Interviewer: The target is a bacterial putative restriction endonuclease domain-containing protein.

Target sequence: MNQPAIQDATYEDLLQVPDHLVAEIIHGQLVTHPRPAPRHAHARSSLGDELVSPFDKGRGGPGGWWILDEPELHLGAGVLLPDLAGWCRERLPRLPETAWFELAPDWVCEVRSASTARVDRMEKLPIYAAAGVRHAWLIDPDLRTLEAFENHDGRWLLWAAQENDNPVQLPPFDAISFPLDALWAD

Starting binder sequence: QKIRPIKLIIFTDDPDEKKEKRDLFEKFVDDRDLDGSIEEGGNFLIFTIDDVEDDEIVEDFLEALR

In silico complex, binder last:
């Protein structure tokens, strides 16, 4: 017996996912994966440490941003959870009272894990581009790389980070520099 | 200035659009004697140009593949 075509997943469906899983809605499908490995979590926390003080708090940098860990984004019918995202405060003067954002961020960051790497590049990047996200960073803790993308009319122009002994100074956060190896556990 | 590779990711699953973009890229690199490569998947193309010194080439590249 053939099953009928599955209707698009709803936010209510996402809310039913067990708390030990990370859940997203991508192209109408409910996508789940386990929580990331410690190296992934460490890279995410370390990047936050480099960016929040100068850009969210204005300490040692220009301020003017909200920098958030795992914000829930409602972009069209999609529900996405980037590892980090940022909004210029000019575009978002106050944080919403809801548990999610409907305004697309100006910057997103995804930290690669084996379970999500294809989804990040193939499925989430086009959604971010269509939503008007200007900058995207992809970080690979295994390859020890940072790929910085700029959105040009729905197409992503890729830059690469400098070698480990050079500081990272990349848009939109090029007012500071930090060592790329600050992101790695080893 | 500085020599670096650039990559452009275009998302499409339309075979006609893929052929058009591929042909445009091949002409772009041939006309300028550049080294480049193409990676293709079901819903994307990735175009790489290996040695870019001039930001004007990036702008021309983006326009050529519009």

Designer: All structures and binding effects here are predicted by computation, not measured in a laboratory.

Interviewer: What happens with F11->Y and F44->L in the binder?

Designer: Predicted binding is weaker. F11, on the first strand, rests against target M122, L125, P126 and W156, while tyrosine keeps only P126 and W156. On the third strand, leucine only grazes M122, which F44 packs against. Either loss of nonpolar contact could be responsible. The starting design remains our reference, the best so far.

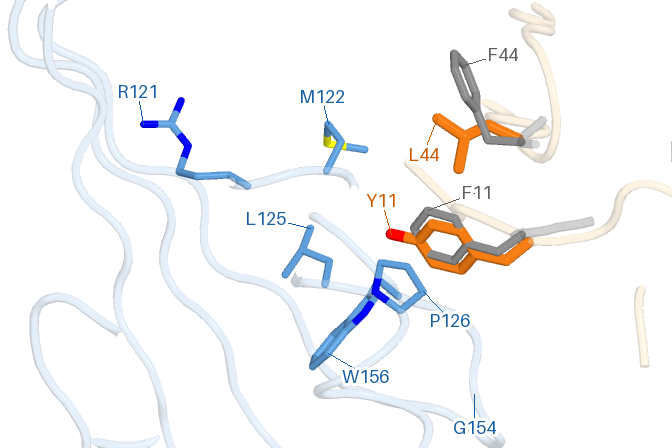
F11->Y and F44->L near target M122, L125, P126 and W156, with old side chains gray, new ones orange and target residues blue. In every panel, a dashed line is a polar contact in that particular model; the text counts only contacts that most of the models share.

Interviewer: How about K7->H with R66->V?

Designer: This candidate is also predicted to bind more weakly. Histidine preserves the first strand's backbone hydrogen bond and packing with target L158. At the binder's tail, valine gives up a salt bridge to target D153 but removes a positive charge beside target R155. The two changes' effects cannot be separated.

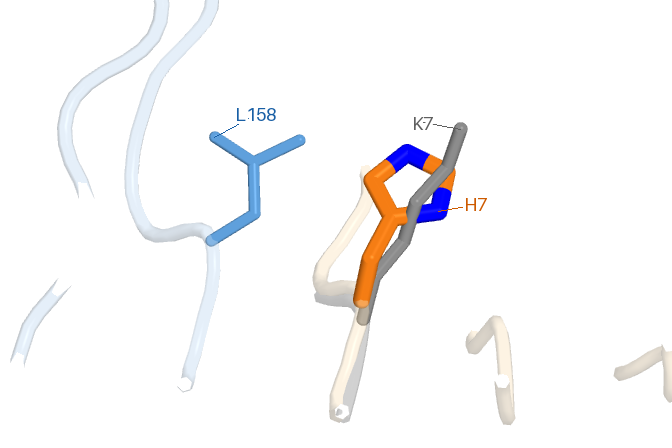
K7->H beside target L158.

Interviewer: And L8->I together with F11->R?

Designer: Predicted binding is much weaker. Isoleucine keeps target L157 but loses R155, and arginine retains only P126 of the phenylalanine's partners. The binder shifts, with its K7 gaining a salt bridge to target E147 and its L62 leaving target H152. A charged side chain probably suits the greasy patch around F11 poorly.

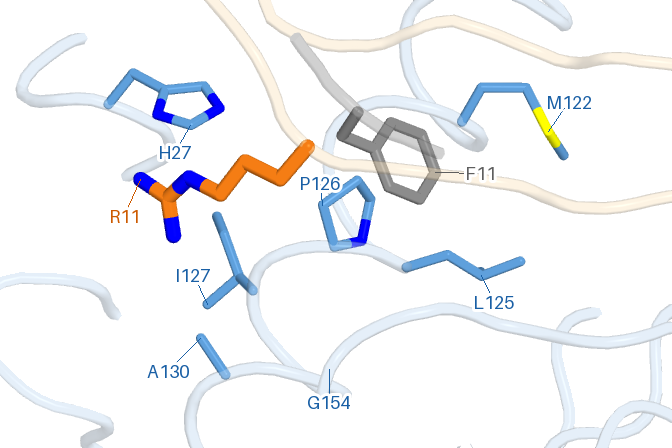
F11->R near target M122, L125 and P126.

Interviewer: What do K7->Y and I9->H do?

Designer: They greatly weaken predicted binding. Both positions keep their backbone hydrogen bonds, to target L158 and W156 respectively, and still pack on L158 and F149. The contacts don't explain the drop, though histidine may be too polar beside the target's aromatic rings.

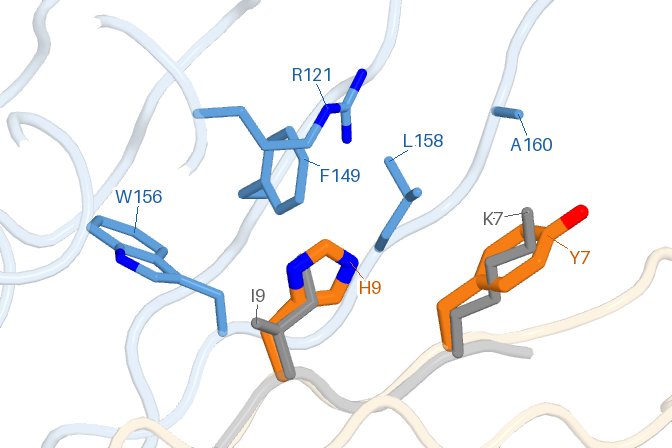
K7->Y and I9->H near target F149, W156 and L158.

Interviewer: What about I10->V with R66->K?

Designer: Predicted binding is stronger, and this candidate becomes the reference. Valine, on the first strand, packs against target R155 as isoleucine does. Lysine only brushes target D153 and R155, so the arginine's salt bridge and its close approach to a like charge both go. Less repulsion may help, but the valine could equally account for the gain.

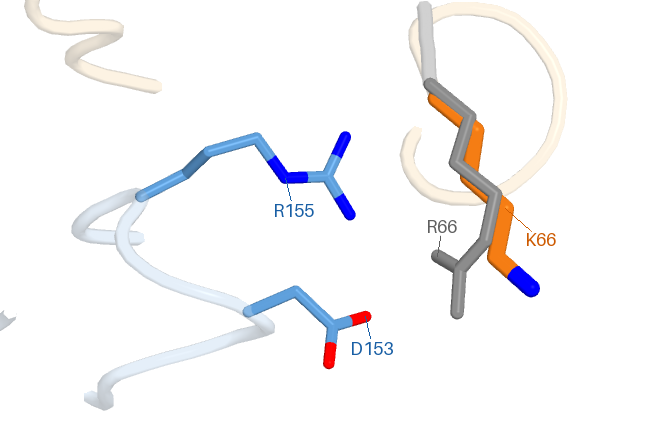
R66->K near target D153 and R155.

Interviewer: Suppose the binder takes L8->E and L65->E?

Designer: Much weaker binding is predicted. Both glutamates form salt bridges with target R155, which L8 packs against and L65, on the second helix, only grazes. However, position 8 loses target L157, as does binder V58, although binder L62 gains it. The new charge pairs apparently cannot make up for replacing nonpolar side chains here.

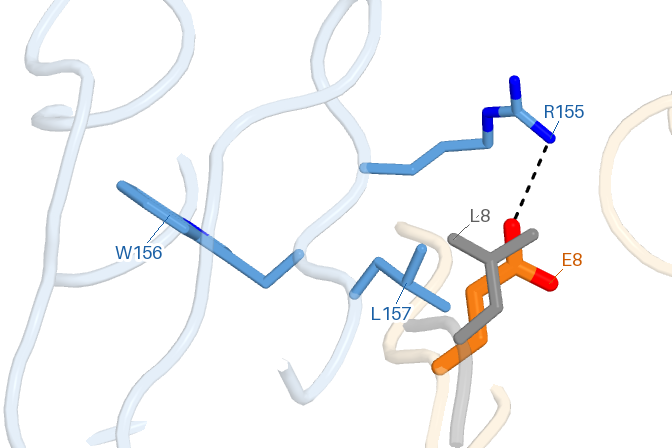
L8->E beside target R155, W156 and L157.

Interviewer: What does V58->W do alone?

Designer: It weakens predicted binding. Valine and tryptophan both pack against target L157 from the second helix, so the large ring finds no new partner. It may be too bulky for the space.

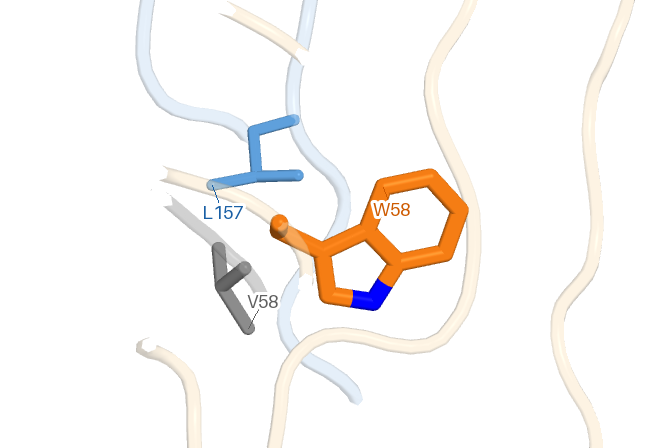
V58->W beside target L157.

Interviewer: How does R4->I fare with K7->H?

Designer: Predicted binding comes out weaker. On the first strand, R4 hydrogen-bonds to the backbone of target W159, whereas isoleucine packs on L158 and A160 instead. H7 keeps the lysine's contacts with target L158. The lost hydrogen bond could matter, but so could the histidine, which appears in an earlier losing pair too.

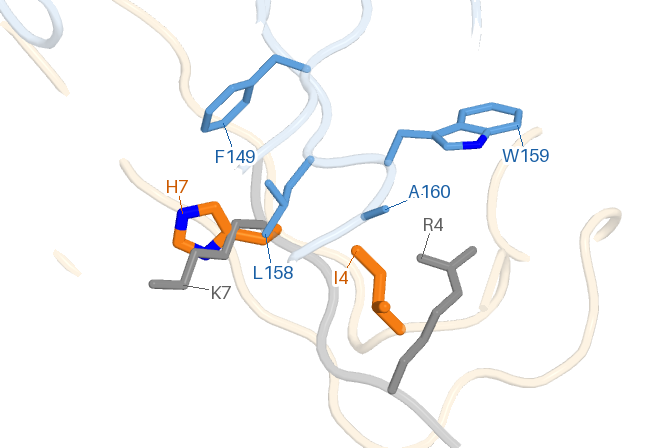
R4->I and K7->H near target L158, W159 and A160.

Interviewer: And V29->L?

Designer: Predicted binding is about the same. This position on the first helix makes no lasting target contact with either side chain, so the reference keeps valine.

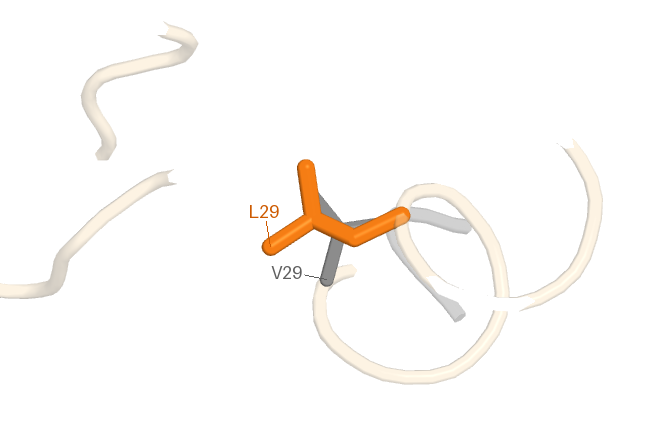
V29->L, with no target residue close enough to draw.

Interviewer: What comes of P5->K?

Designer: Predicted binding grows stronger, making this the new reference. The proline has no stable target contact. Lysine packs on target L158 and Q162 and forms a backbone hydrogen bond with A160. Nearby, binder I3 gains packing and a backbone hydrogen bond with target Q162, and binder R4 packs on target A160, though binder L8 leaves target R155. Proline lacks a backbone NH, so replacing it plausibly lets the strands pair further, with lysine's long side chain helping to hold them together.

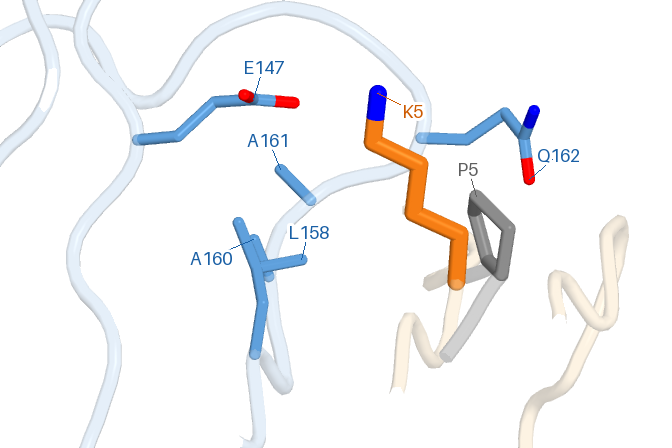
P5->K near target L158, A160 and Q162.

Interviewer: What about L8->M and L65->F?

Designer: The prediction is for much weaker binding. Methionine trades the leucine's packing on target L157 for R155, while phenylalanine keeps the backbone hydrogen bond from position 65 to target R155. Binder I3 also loses target Q162, and binder R4 loses target A160. The newly paired end of the strand seems sensitive to changes some distance away.

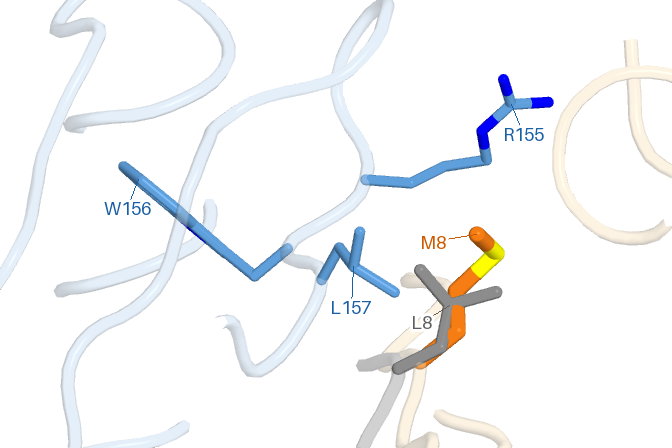
L8->M beside target R155, W156 and L157.

Interviewer: And I3->F with I46->R?

Designer: Together they make predicted binding weaker. Phenylalanine, in the opening loop, keeps the backbone hydrogen bond to target Q162 but loses the isoleucine's packing there. On the third strand, arginine replaces a faint touch on target M122 with a salt bridge to E147. Again, an added charge pair is no guarantee of improvement.

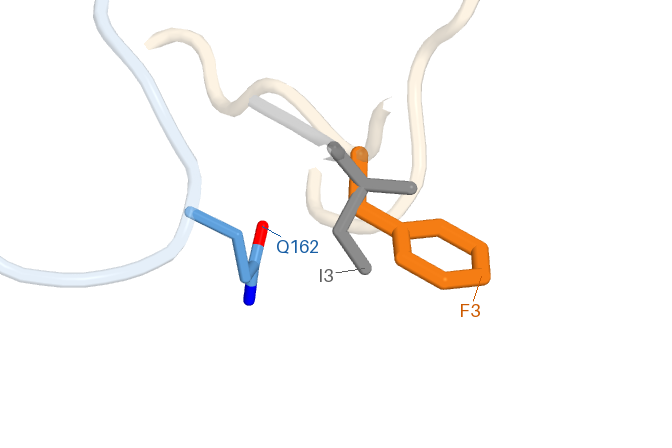
I3->F beside target Q162.

Interviewer: What happens with K5->Q and F11->Y?

Designer: Predicted binding is far weaker. Glutamine only skims target L158, W159 and A160, losing the lysine's backbone bond and packing, and binder I3 and R4 release target Q162 and A160. Tyrosine gains a hydrogen bond to the backbone of target R121 but loses L125. Glutamine has a backbone NH too, so the lost pairing suggests that removing proline may not be enough, although the tyrosine complicates that reading.

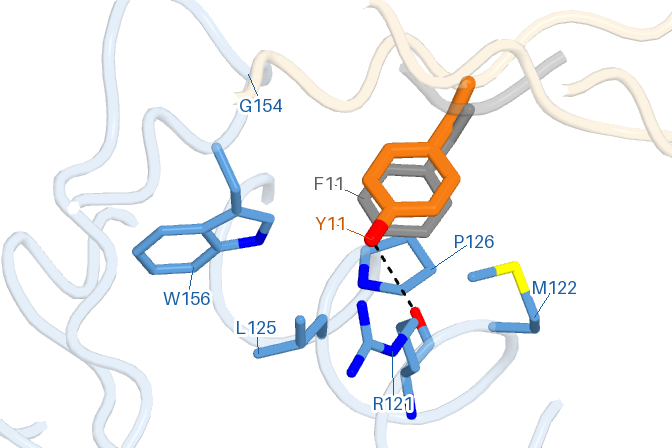
F11->Y near target R121, L125, P126 and W156.

Interviewer: How about I3->P and D50->P?

Designer: Weaker binding is predicted. Both loop positions hold target Q162 through packing and hydrogen bonding, and neither proline keeps a lasting target contact. Binder K5 and D51 lose Q162 as well. Proline's rigid ring and missing NH probably fit poorly in the network around that glutamine.

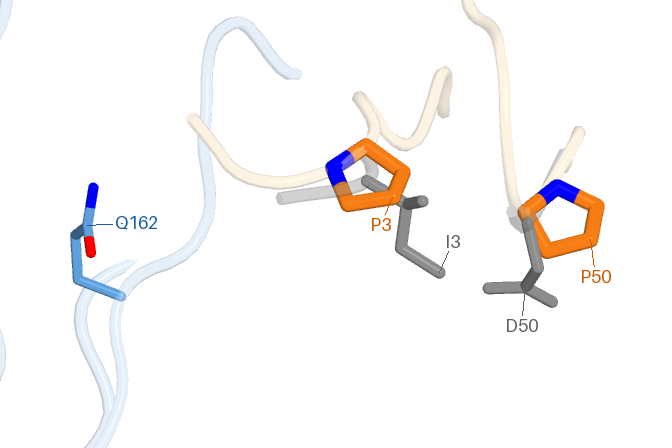
I3->P and D50->P near target Q162.

Interviewer: What does D16->A do?

Designer: It leaves predicted binding essentially unchanged. Neither aspartate nor alanine engages the target from this spot on the first helix, and the reference stays as it is.

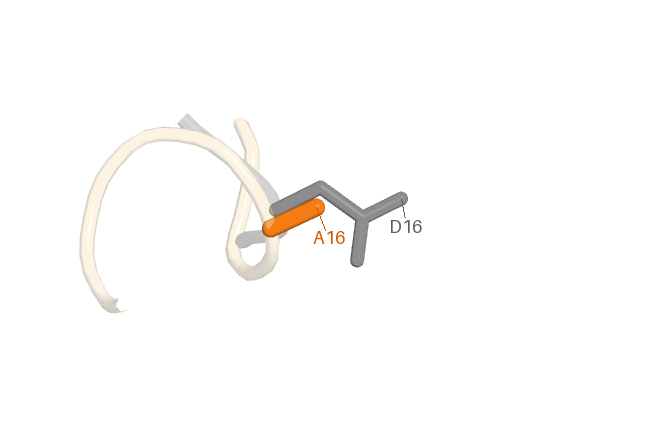
D16->A, with no target residue near enough to show.

Interviewer: And K5->A with L8->M?

Designer: Predicted binding becomes much weaker. Alanine only brushes target L158, giving up the lysine's contacts with A160 and Q162, and binder I3 and R4 lose those partners too. Methionine keeps target L157 and adds R155. A short side chain may fail to anchor the strand's end, but that end also comes loose in the earlier candidate with L8->M, so either change could be responsible.

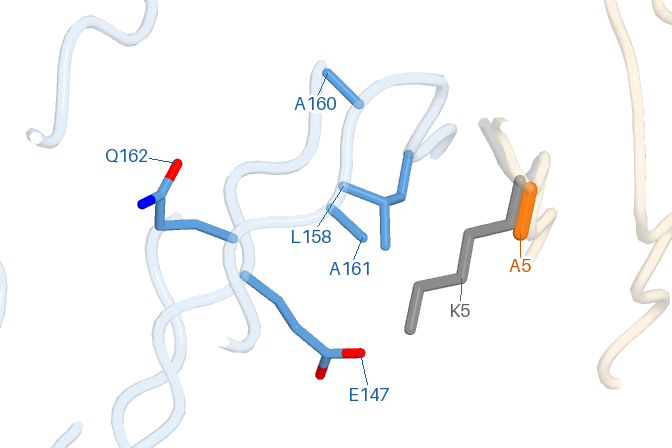
K5->A near target L158, A160 and Q162.

Interviewer: What about D50->E?

Designer: There is no clear difference in predicted binding. Glutamate hydrogen-bonds to and packs on target Q162 just as aspartate does, so the loop seems to tolerate either length of acidic side chain. The reference keeps D50.

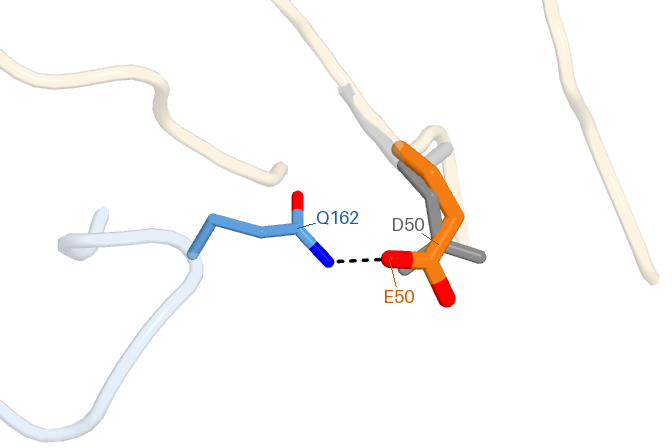
D50->E beside target Q162.

Interviewer: How do D55->Y and K66->Y fare?

Designer: They make predicted binding far weaker. On the second helix, Y55 exchanges the aspartate's packing on target W159 for a hydrogen bond to the L158 backbone. Y66 packs on target R155, which lysine only grazes. Meanwhile binder I3 loses target Q162 and binder R4 loses target W159. The added bulk may unsettle the start of the strand, though neither tyrosine is tested alone.

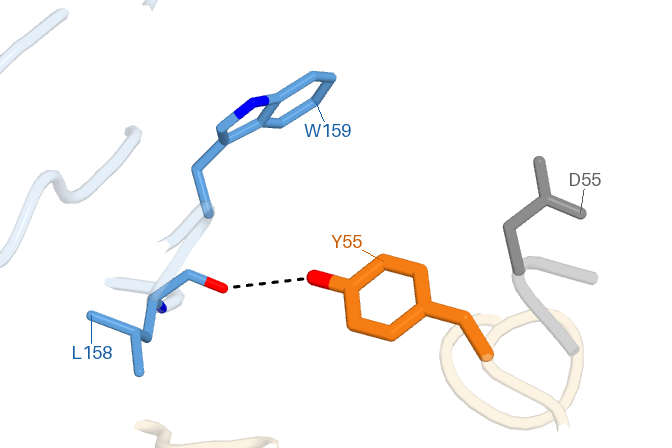
D55->Y near target L158 and W159.

Interviewer: Which design is best overall?

Designer: The one carrying P5->K, I10->V and R66->K. It is predicted to bind far more strongly than the start, and its interface is modelled with confidence.

Final binder sequence: QKIRKIKLIVFTDDPDEKKEKRDLFEKFVDDRDLDGSIEEGGNFLIFTIDDVEDDEIVEDFLEALK

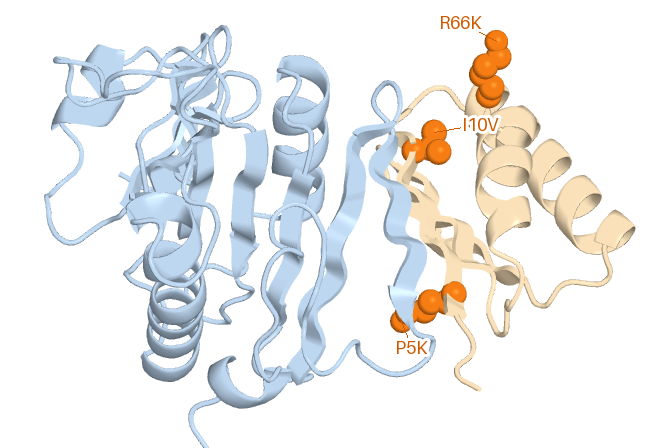
The final complex, with the target pale blue, the binder pale orange and the side chains that differ from the start as orange spheres.

Interviewer: What does this target want from a binder?

Designer: The predictions favor a strand that pairs along the target's own, with backbone hydrogen bonds from binder positions 9, 7, 5 and 3 to target W156, L158, A160 and Q162. Lysine at position 5 is the only improvement traced to a single change.

Nonpolar side chains are favored around that pairing. Binder F11 meets target L125, P126 and W156, binder I9 meets target M122, F149 and W156, and binder F44 also covers M122. Binder L8, V58 and L62 gather on target L157, while binder V10 rests on target R155. On the polar side, binder K7 forms a salt bridge with target E147, and either aspartate or glutamate at binder position 50 holds target Q162, alongside binder I3. The best design has lysine at position 66.

The predictions argue against proline at binder position 5 and tryptophan at 58. With less certainty, because those changes come in pairs, they disfavor prolines at 3 and 50, tyrosines at 55 and 66, replacing K7 or L8, and polar groups at 9 or 11. Above all, they favor preserving the full strand pairing and its nonpolar packing over adding salt bridges at their expense.